# Changing a minibinder against a MafI family immunity protein

Our target was a MafI family immunity protein from Enterobacterales.

Target sequence: MRSEIDYSEIREAILSLLSVYSEIIEADTYSAVMHYLQHGEYEMAFEGLLIDLINAKFEKQKINIDYYLSLGQVLGLDKNTVFNPNFWNDFVNYLYK

Starting binder sequence: MKTYDELTREEFKAVAKAEKAVRKGLFNMDYLKEVFTKEEKEFLLKDFPVDEKLDAVIEELIN

Predicted complex (target, then binder):
Amino acid sequence: MRSEIDYSEIREAILSLLSVYSEIIEADTYSAVMHYLQHGEYEMAFEGLLIDLINAKFEKQKINIDYYLSLGQVLGLDKNTVFNPNFWNDFVNYLYK
Amino acid sequence: MKTYDELTREEFKAVAKAEKAVRKGLFNMDYLKEVFTKEEKEFLLKDFPVDEKLDAVIEELIN
Repeated sequence: MRSEIDYSEIREAILSLLSVYSEIIEADTYSAVMHYLQHGEYEMAFEGLLIDLINAKFEKQKINIDYYLSLGQVLGLDKNTVFNPNFWNDFVNYLYK
Repeated sequence: MKTYDELTREEFKAVAKAEKAVRKGLFNMDYLKEVFTKEEKEFLLKDFPVDEKLDAVIEELIN
């Protein structure tokens, strides 16, 4: 039997990223991510946030890389994305460079 | 024109992609061709226009 996705854990993980990297996150990015979370669009919130963090060259050492990689897989972002068809490759490459 | 509350999940995604493209200045035709389906382009032009410049590029991609 498949385990249910714990969306409250995913929400808290995304909110943690917003907090940890608040100094480099643009106001528009923050608003968009919060908008997606309010509509229960956790996949979009995660992908959209990470795209913008990568572009801002965030210090990946401040987070548990394997944990956030596993969250992306739970959200199915290794197979289907909303914003960037190449997101998964960009994400993995950024985290393990 | 629809409001955000009237959008299906797929329509919400299309609008979000369009809004991100505008915020980031991503008006490149090759990019917009890759990230939008034909159905999404038609929806954005008819039911939920986001930006004049974006709409012009999307209309060119359809035609």

Nothing was measured in a laboratory; every structure and every effect on binding was a model's prediction.

## K24R+Y31D

We began with two changes. On the binder's first helix, Lys24 formed salt bridges with target Glu26 and Asp52; on its second, Tyr31 grazed target Phe83. Given K24R+Y31D, the model expected diminished binding, so the starting design remained the current lead. The variant could not be placed reliably. Arginine kept the positive charge, while aspartate replaced a ring with a negative charge, but neither could be blamed alone.

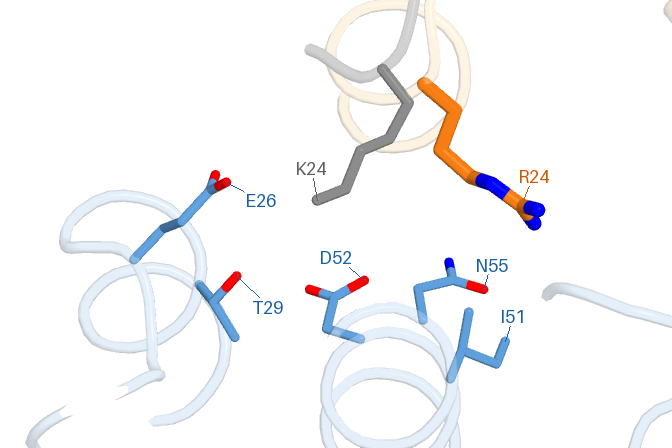
K24R near target Glu26 and Asp52, with the old side chain gray, the new one orange and target residues blue. In every panel, a dashed line is a polar contact in that particular model; the discussion ignores those that don't recur across predictions.

## F12V+V35T

Phe12, on the binder's first helix, lay against target His35, Tyr36, His39, Glu41 and Met44, while Val35, on the second, only brushed target Phe83. In the presence of F12V+V35T, predicted binding appeared diminished. No dependable complex emerged. Valine may have been too small to replace the ring, though the polar threonine could also have mattered.

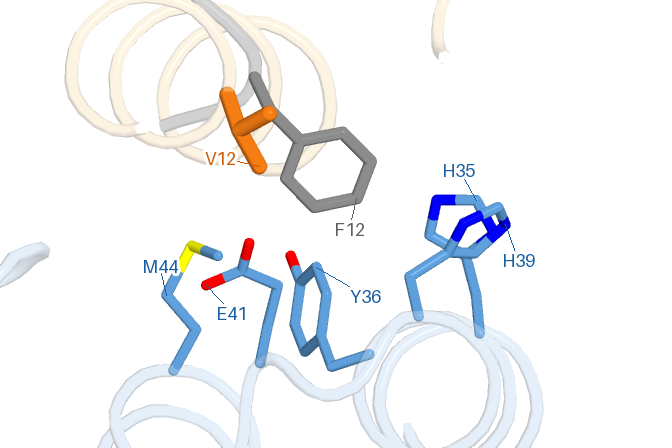
F12V beside target His35, Tyr36 and His39.

## F12M+R23K

This variant replaced the same ring with methionine and put lysine at binder Arg23, which rested on target Asp28. F12M+R23K rendered the binder less potent at binding, by prediction. Its placement was uncertain, so we could only suspect that a flexible hydrophobic chain was a poor substitute for a flat ring, or that the arginine was missed.

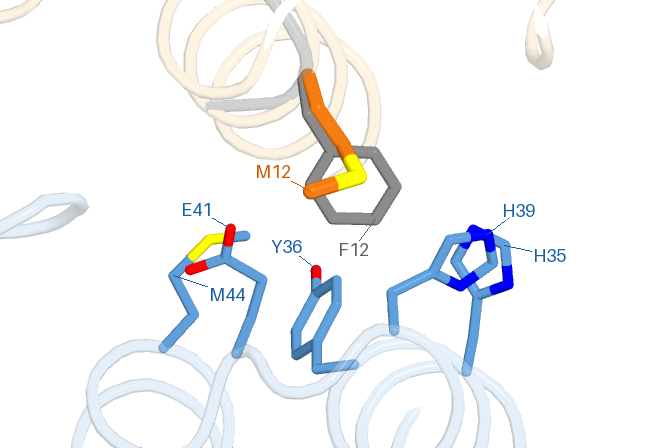
F12M, overlaid on the earlier design's pose, near target His35, Tyr36 and Met44.

## A16Y

Next came tyrosine for binder Ala16, whose methyl group sat against target Tyr36 and Phe83. Given A16Y, the model expected weaker binding. It found no convincing arrangement for the pair, perhaps because this spot had little room for a ring.

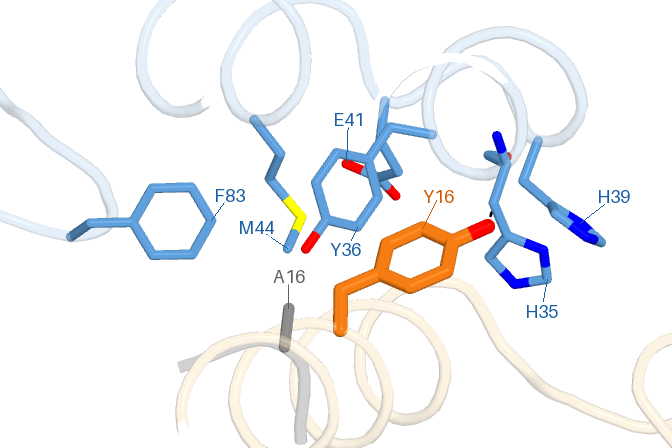
A16Y among target Tyr36, Met44 and Phe83.

## K20Y

One helical turn along, binder Lys20 touched target Ile51 and Phe83 and formed a salt bridge with Asp52. In the presence of K20Y, predicted binding appeared greatly enhanced, and this variant became the current lead.

So what had moved? Tyr20 packed against target Phe83, which binder Ala16 no longer touched. Binder Tyr31 gained a hydrogen bond to the Phe83 backbone, and binder Val35 reached target Pro85. Aromatic packing and a better engaged second helix probably outweighed the lost salt bridge.

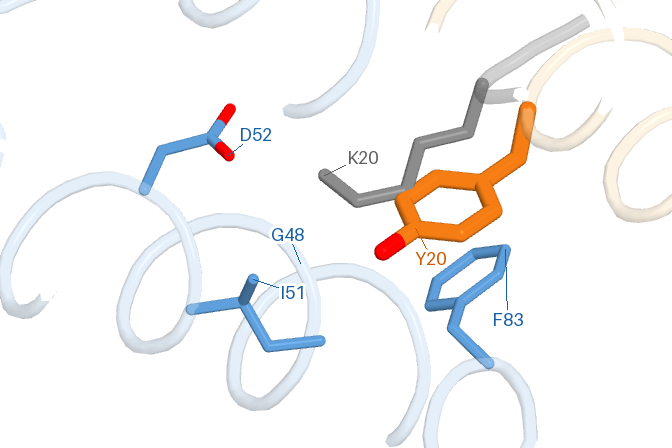
K20Y with target Ile51, Asp52 and Phe83.

## V35Y

Binder Val35, now resting on target Pro85, was also changed to tyrosine. V35Y rendered the binder neither clearly more nor less potent in the model, and valine stayed. Tyr35 reached target Phe83, but binder Lys17 lost Phe83 and binder Glu34 lost Pro85. Gains and losses may simply have cancelled.

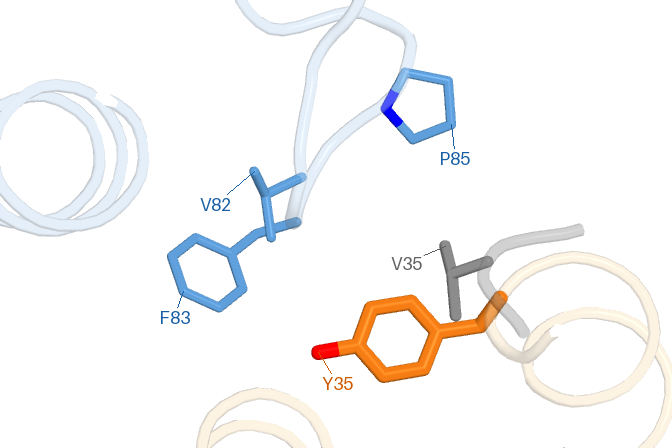
V35Y near target Val82, Phe83 and Pro85.

## Y4R+F12G

Tyr4, in a binder loop, touched target His35, at the edge of the patch covered by binder Phe12. Given Y4R+F12G, the model expected greatly diminished binding. Arg4 still touched His35, whereas Gly12 made no lasting contact. Glycine removes the side chain and tends to loosen helices, making it the likelier cause, though it was not tested alone.

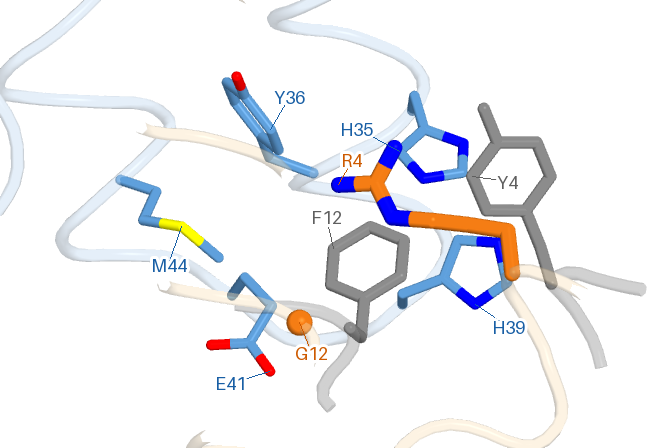
Y4R+F12G with target His35, Tyr36 and His39.

## Y31G

Here glycine replaced binder Tyr31, which had been hydrogen bonding to the backbone of target Phe83. In the presence of Y31G, computed binding appeared diminished. The bond vanished, and binder Glu34 and Val35 both left target Pro85, although binder Ala16 regained Phe83. That suggested the tyrosine helped hold the second helix against the target.

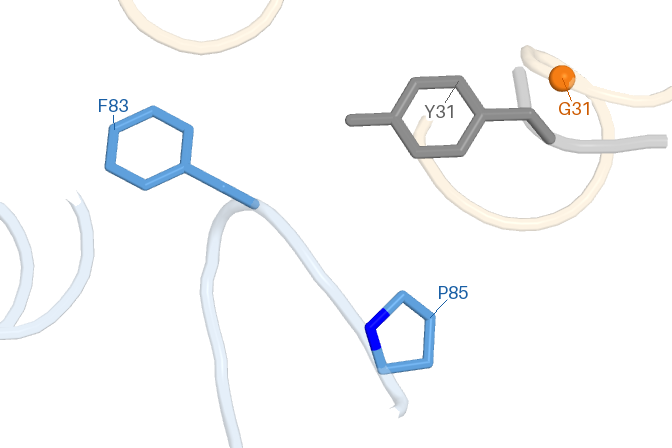
Y31G beside target Phe83 and Pro85.

## E34W

On that same helix, binder Glu34 touched only target Pro85. E34W rendered the binder more potent in the prediction, and the current lead now carried K20Y+E34W.

Trp34 spread along the target loop of Thr81, Val82, Phe83, Asn84 and Pro85. Binder Tyr31 gained packing against Phe83, while binder Lys17 lost Phe83 and binder Val35 lost Pro85. The broad indole ring probably covered this loop as a small, charged glutamate could not.

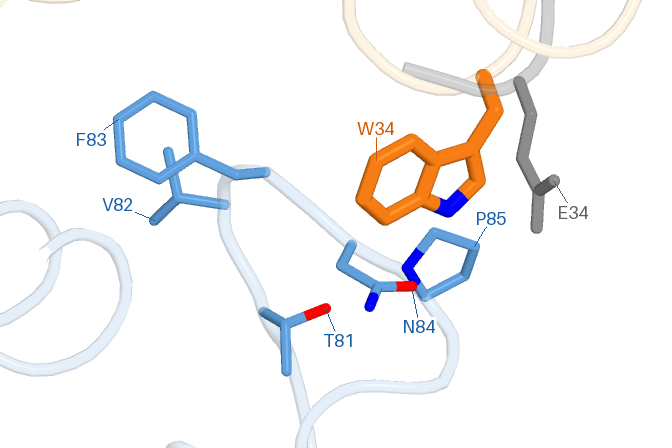
E34W along target residues Thr81 to Pro85.

## F12H

In the current lead, binder Phe12 touched target His35, Tyr36, His39 and Glu41. Given F12H, the model expected much weaker binding. His12 kept only His39, although binder Tyr4 gained a hydrogen bond to His35. A smaller, more polar ring apparently could not fill the patch.

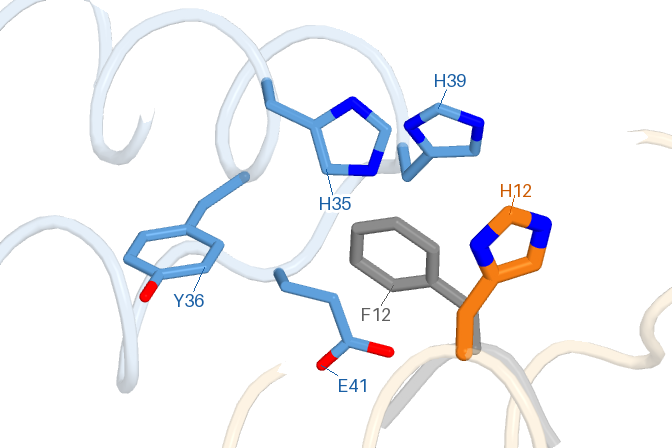
F12H facing target His35, Tyr36, His39 and Glu41.

## A16V+K17P

These were neighbours on the binder's first helix: Ala16 now touched target Tyr36 and Met44, and Lys17 touched target Val82. In the presence of A16V+K17P, predicted binding appeared sharply diminished. There was no trustworthy complex to inspect. Proline could have disrupted the helix, and branched valine could have crowded the interface.

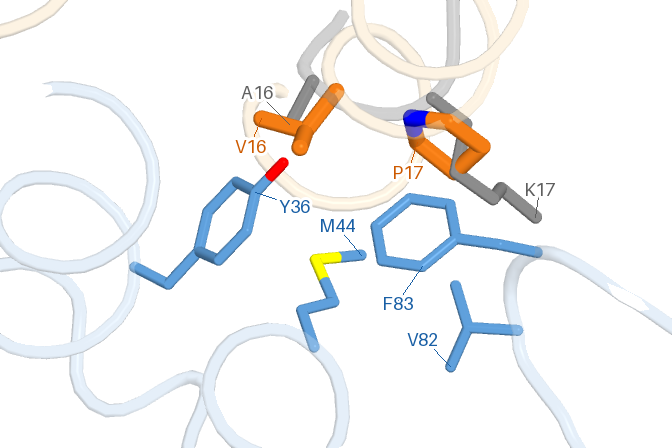
A16V+K17P near target Tyr36, Met44 and Val82.

## K17Q+Y20F

This pair took the charge from binder Lys17, on target Val82, and the hydroxyl from binder Tyr20, on target Phe83. K17Q+Y20F rendered the binder less potent, as modelled.

Yet Gln17 touched Val82 and Phe83 and hydrogen bonded to the Val82 backbone, while Phe20 touched target Ile51 and Phe83. Target Met44 traded binder Ala16 for Phe12. These contacts did not explain the decline.

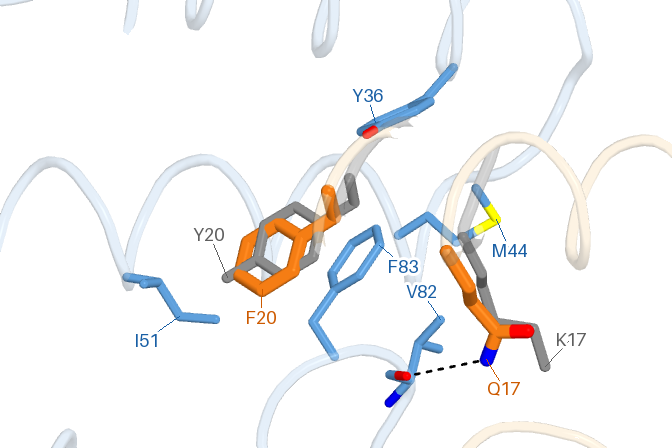
K17Q+Y20F with target Ile51, Val82 and Phe83.

## F12I

Isoleucine then replaced the binder's Phe12 ring, against target His35, Tyr36, His39 and Glu41. Given F12I, the model expected diminished binding. Ile12 held only His39, and binder Ala16 lost target Met44, though binder Tyr4 gained a hydrogen bond to His35. Being hydrophobic seemed insufficient without the ring's shape and reach.

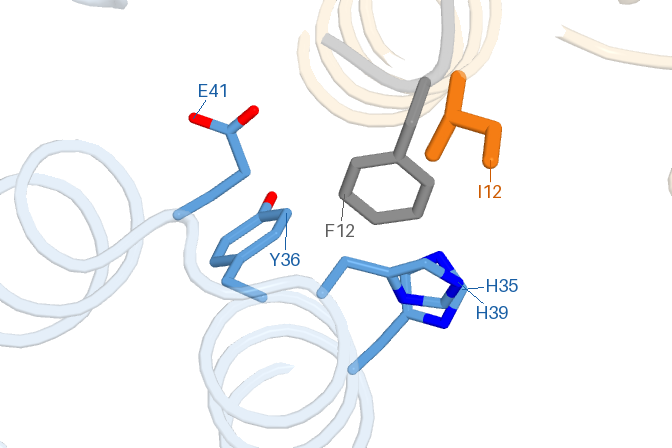
F12I beside target His35, Tyr36 and His39.

## D51N

Asp51 sat in a binder loop and had no persistent contact with the target. In the presence of D51N, predicted binding appeared essentially unaffected, and the change was not kept. Asn51 made no lasting contact either, so this charge was probably too remote to matter.

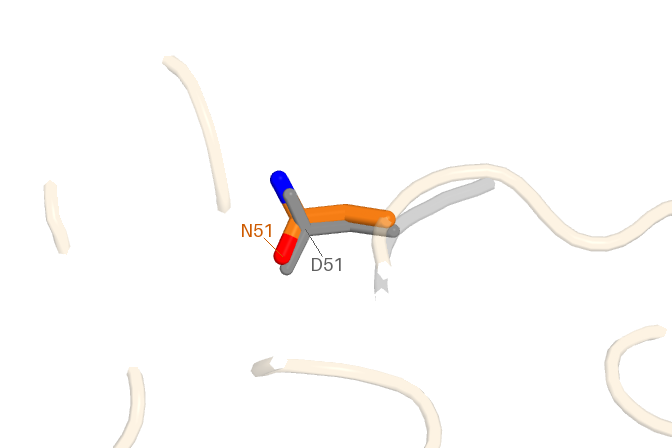
D51N, with no target residue near enough to draw.

## F12H+Y20N

Now two binder rings changed together: Phe12, on the patch around target Tyr36, and Tyr20, on target Phe83. F12H+Y20N rendered the binder far less potent by prediction, and left its position unresolved. Histidine alone had already been very costly, so we could not tell what the small, polar asparagine contributed.

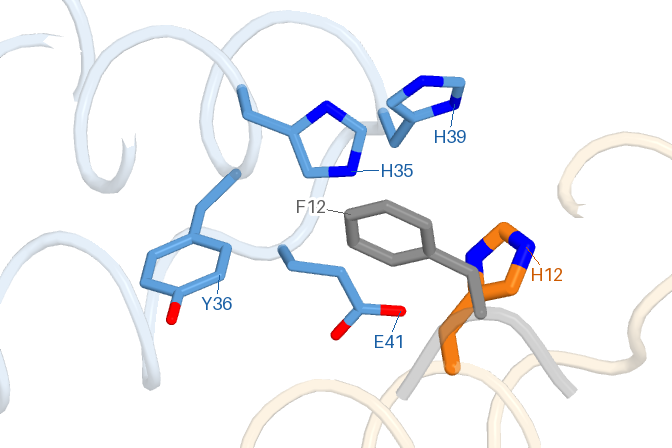
F12H near target His35, Tyr36, His39 and Glu41.

## K17R

Binder Lys17, against target Val82, became arginine, keeping its charge. Given K17R, the model expected greatly diminished binding.

Arg17 hydrogen bonded to the Val82 backbone and touched Val82 and Phe83; binder Phe12 gained target Met44, and binder Lys13 gained target Glu41. But Lys13 lost Val82, binder Tyr31 lost its packing on Phe83, and binder Trp34 lost target Thr81. The larger side chain may have made its contacts at its neighbours' expense.

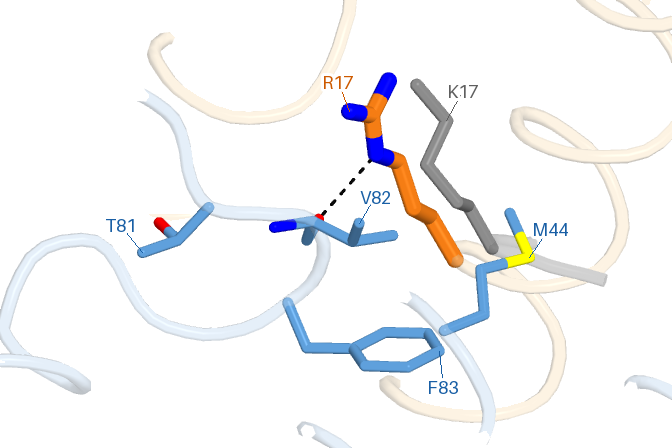
K17R with target Thr81, Val82 and Phe83.

## K17Y

What about tyrosine for that same lysine on target Val82? In the presence of K17Y, computed binding appeared greatly diminished. Tyr17 touched Val82 and Phe83, while binder Lys13, Tyr31 and Trp34 lost the same contacts as with arginine. That repetition suggested that bulk here disturbed the fit around the target loop.

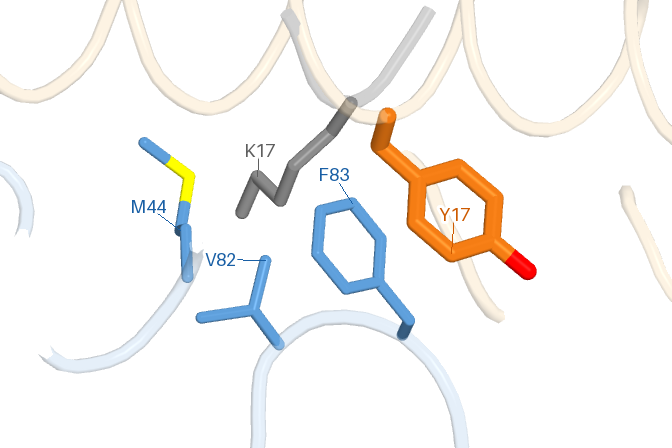
K17Y beside target Met44, Val82 and Phe83.

## W34Y

Binder Trp34 lay along the target loop from Thr81 to Pro85. W34Y rendered the binder much less potent in the model. Tyr34 reached only Pro85, as glutamate had, and binder Tyr31 lost its packing on target Phe83. The loop seemed to need the breadth of tryptophan's fused rings.

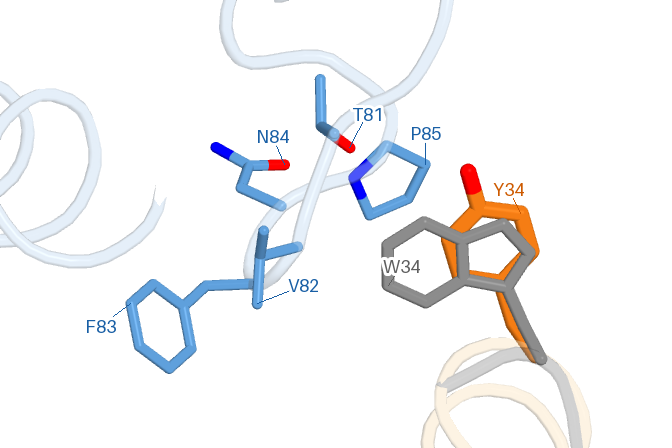
W34Y along target residues Thr81 to Pro85.

## R9K+F12Y

On the binder's first helix, Arg9 packed against target Glu41, formed a salt bridge with it, and hydrogen bonded to the backbone of target Gly40. Binder Phe12 touched target His35, Tyr36, His39 and Glu41. Given R9K+F12Y, the model expected improved binding, and this variant became the current lead.

Lys9 retained only the packing on Glu41. Tyr12 kept the ring's contacts and added hydrogen bonds to both the backbone and side chain of His35. Those bonds plausibly made up for the arginine's lost interactions, but neither change was tested separately.

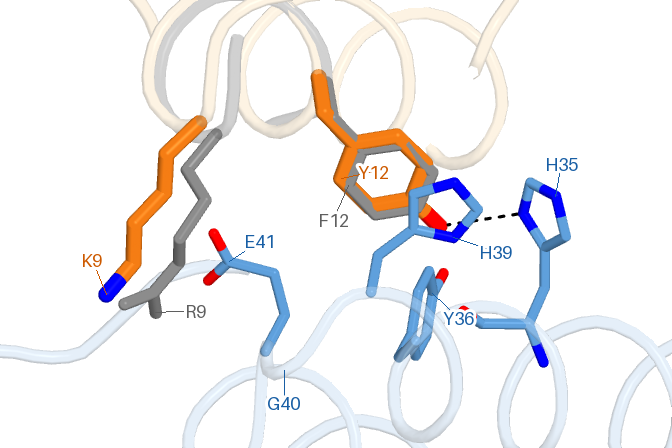
R9K+F12Y with target His35, Gly40 and Glu41.

## The design carrying R9K+F12Y+K20Y+E34W

That variant was the best overall, with a confidently modelled interface and far better predicted binding than the start.

Final binder sequence: MKTYDELTKEEYKAVAKAEYAVRKGLFNMDYLKWVFTKEEKEFLLKDFPVDEKLDAVIEELIN

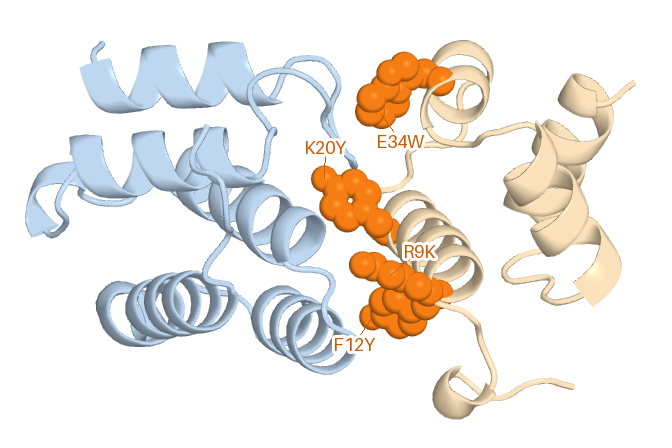
The whole final complex, with the target pale blue, the binder pale orange and side chains that differ from the start as orange spheres.

So what did this target want? The predictions favored aromatic side chains on two patches. Around target His35, Tyr36 and His39, they favored phenylalanine at binder position 12, or tyrosine alongside Lys9. At the target loop from Thr81 to Pro85, they favored binder Tyr20 against Phe83, Tyr31 bonded to its backbone, and Trp34 lying along the loop. Between these anchors, they favored keeping the binder's small Ala16 and slender Lys17. Binder Arg23 on target Asp28 and Lys24 paired with target Asp52 also stayed, though neither was changed alone.

The predictions argued against smaller or nonaromatic side chains at binder positions 12 and 34, against stripping the ring from 31, and against bulk at 16 or 17, where even arginine for lysine appeared to unsettle the packing around the loop.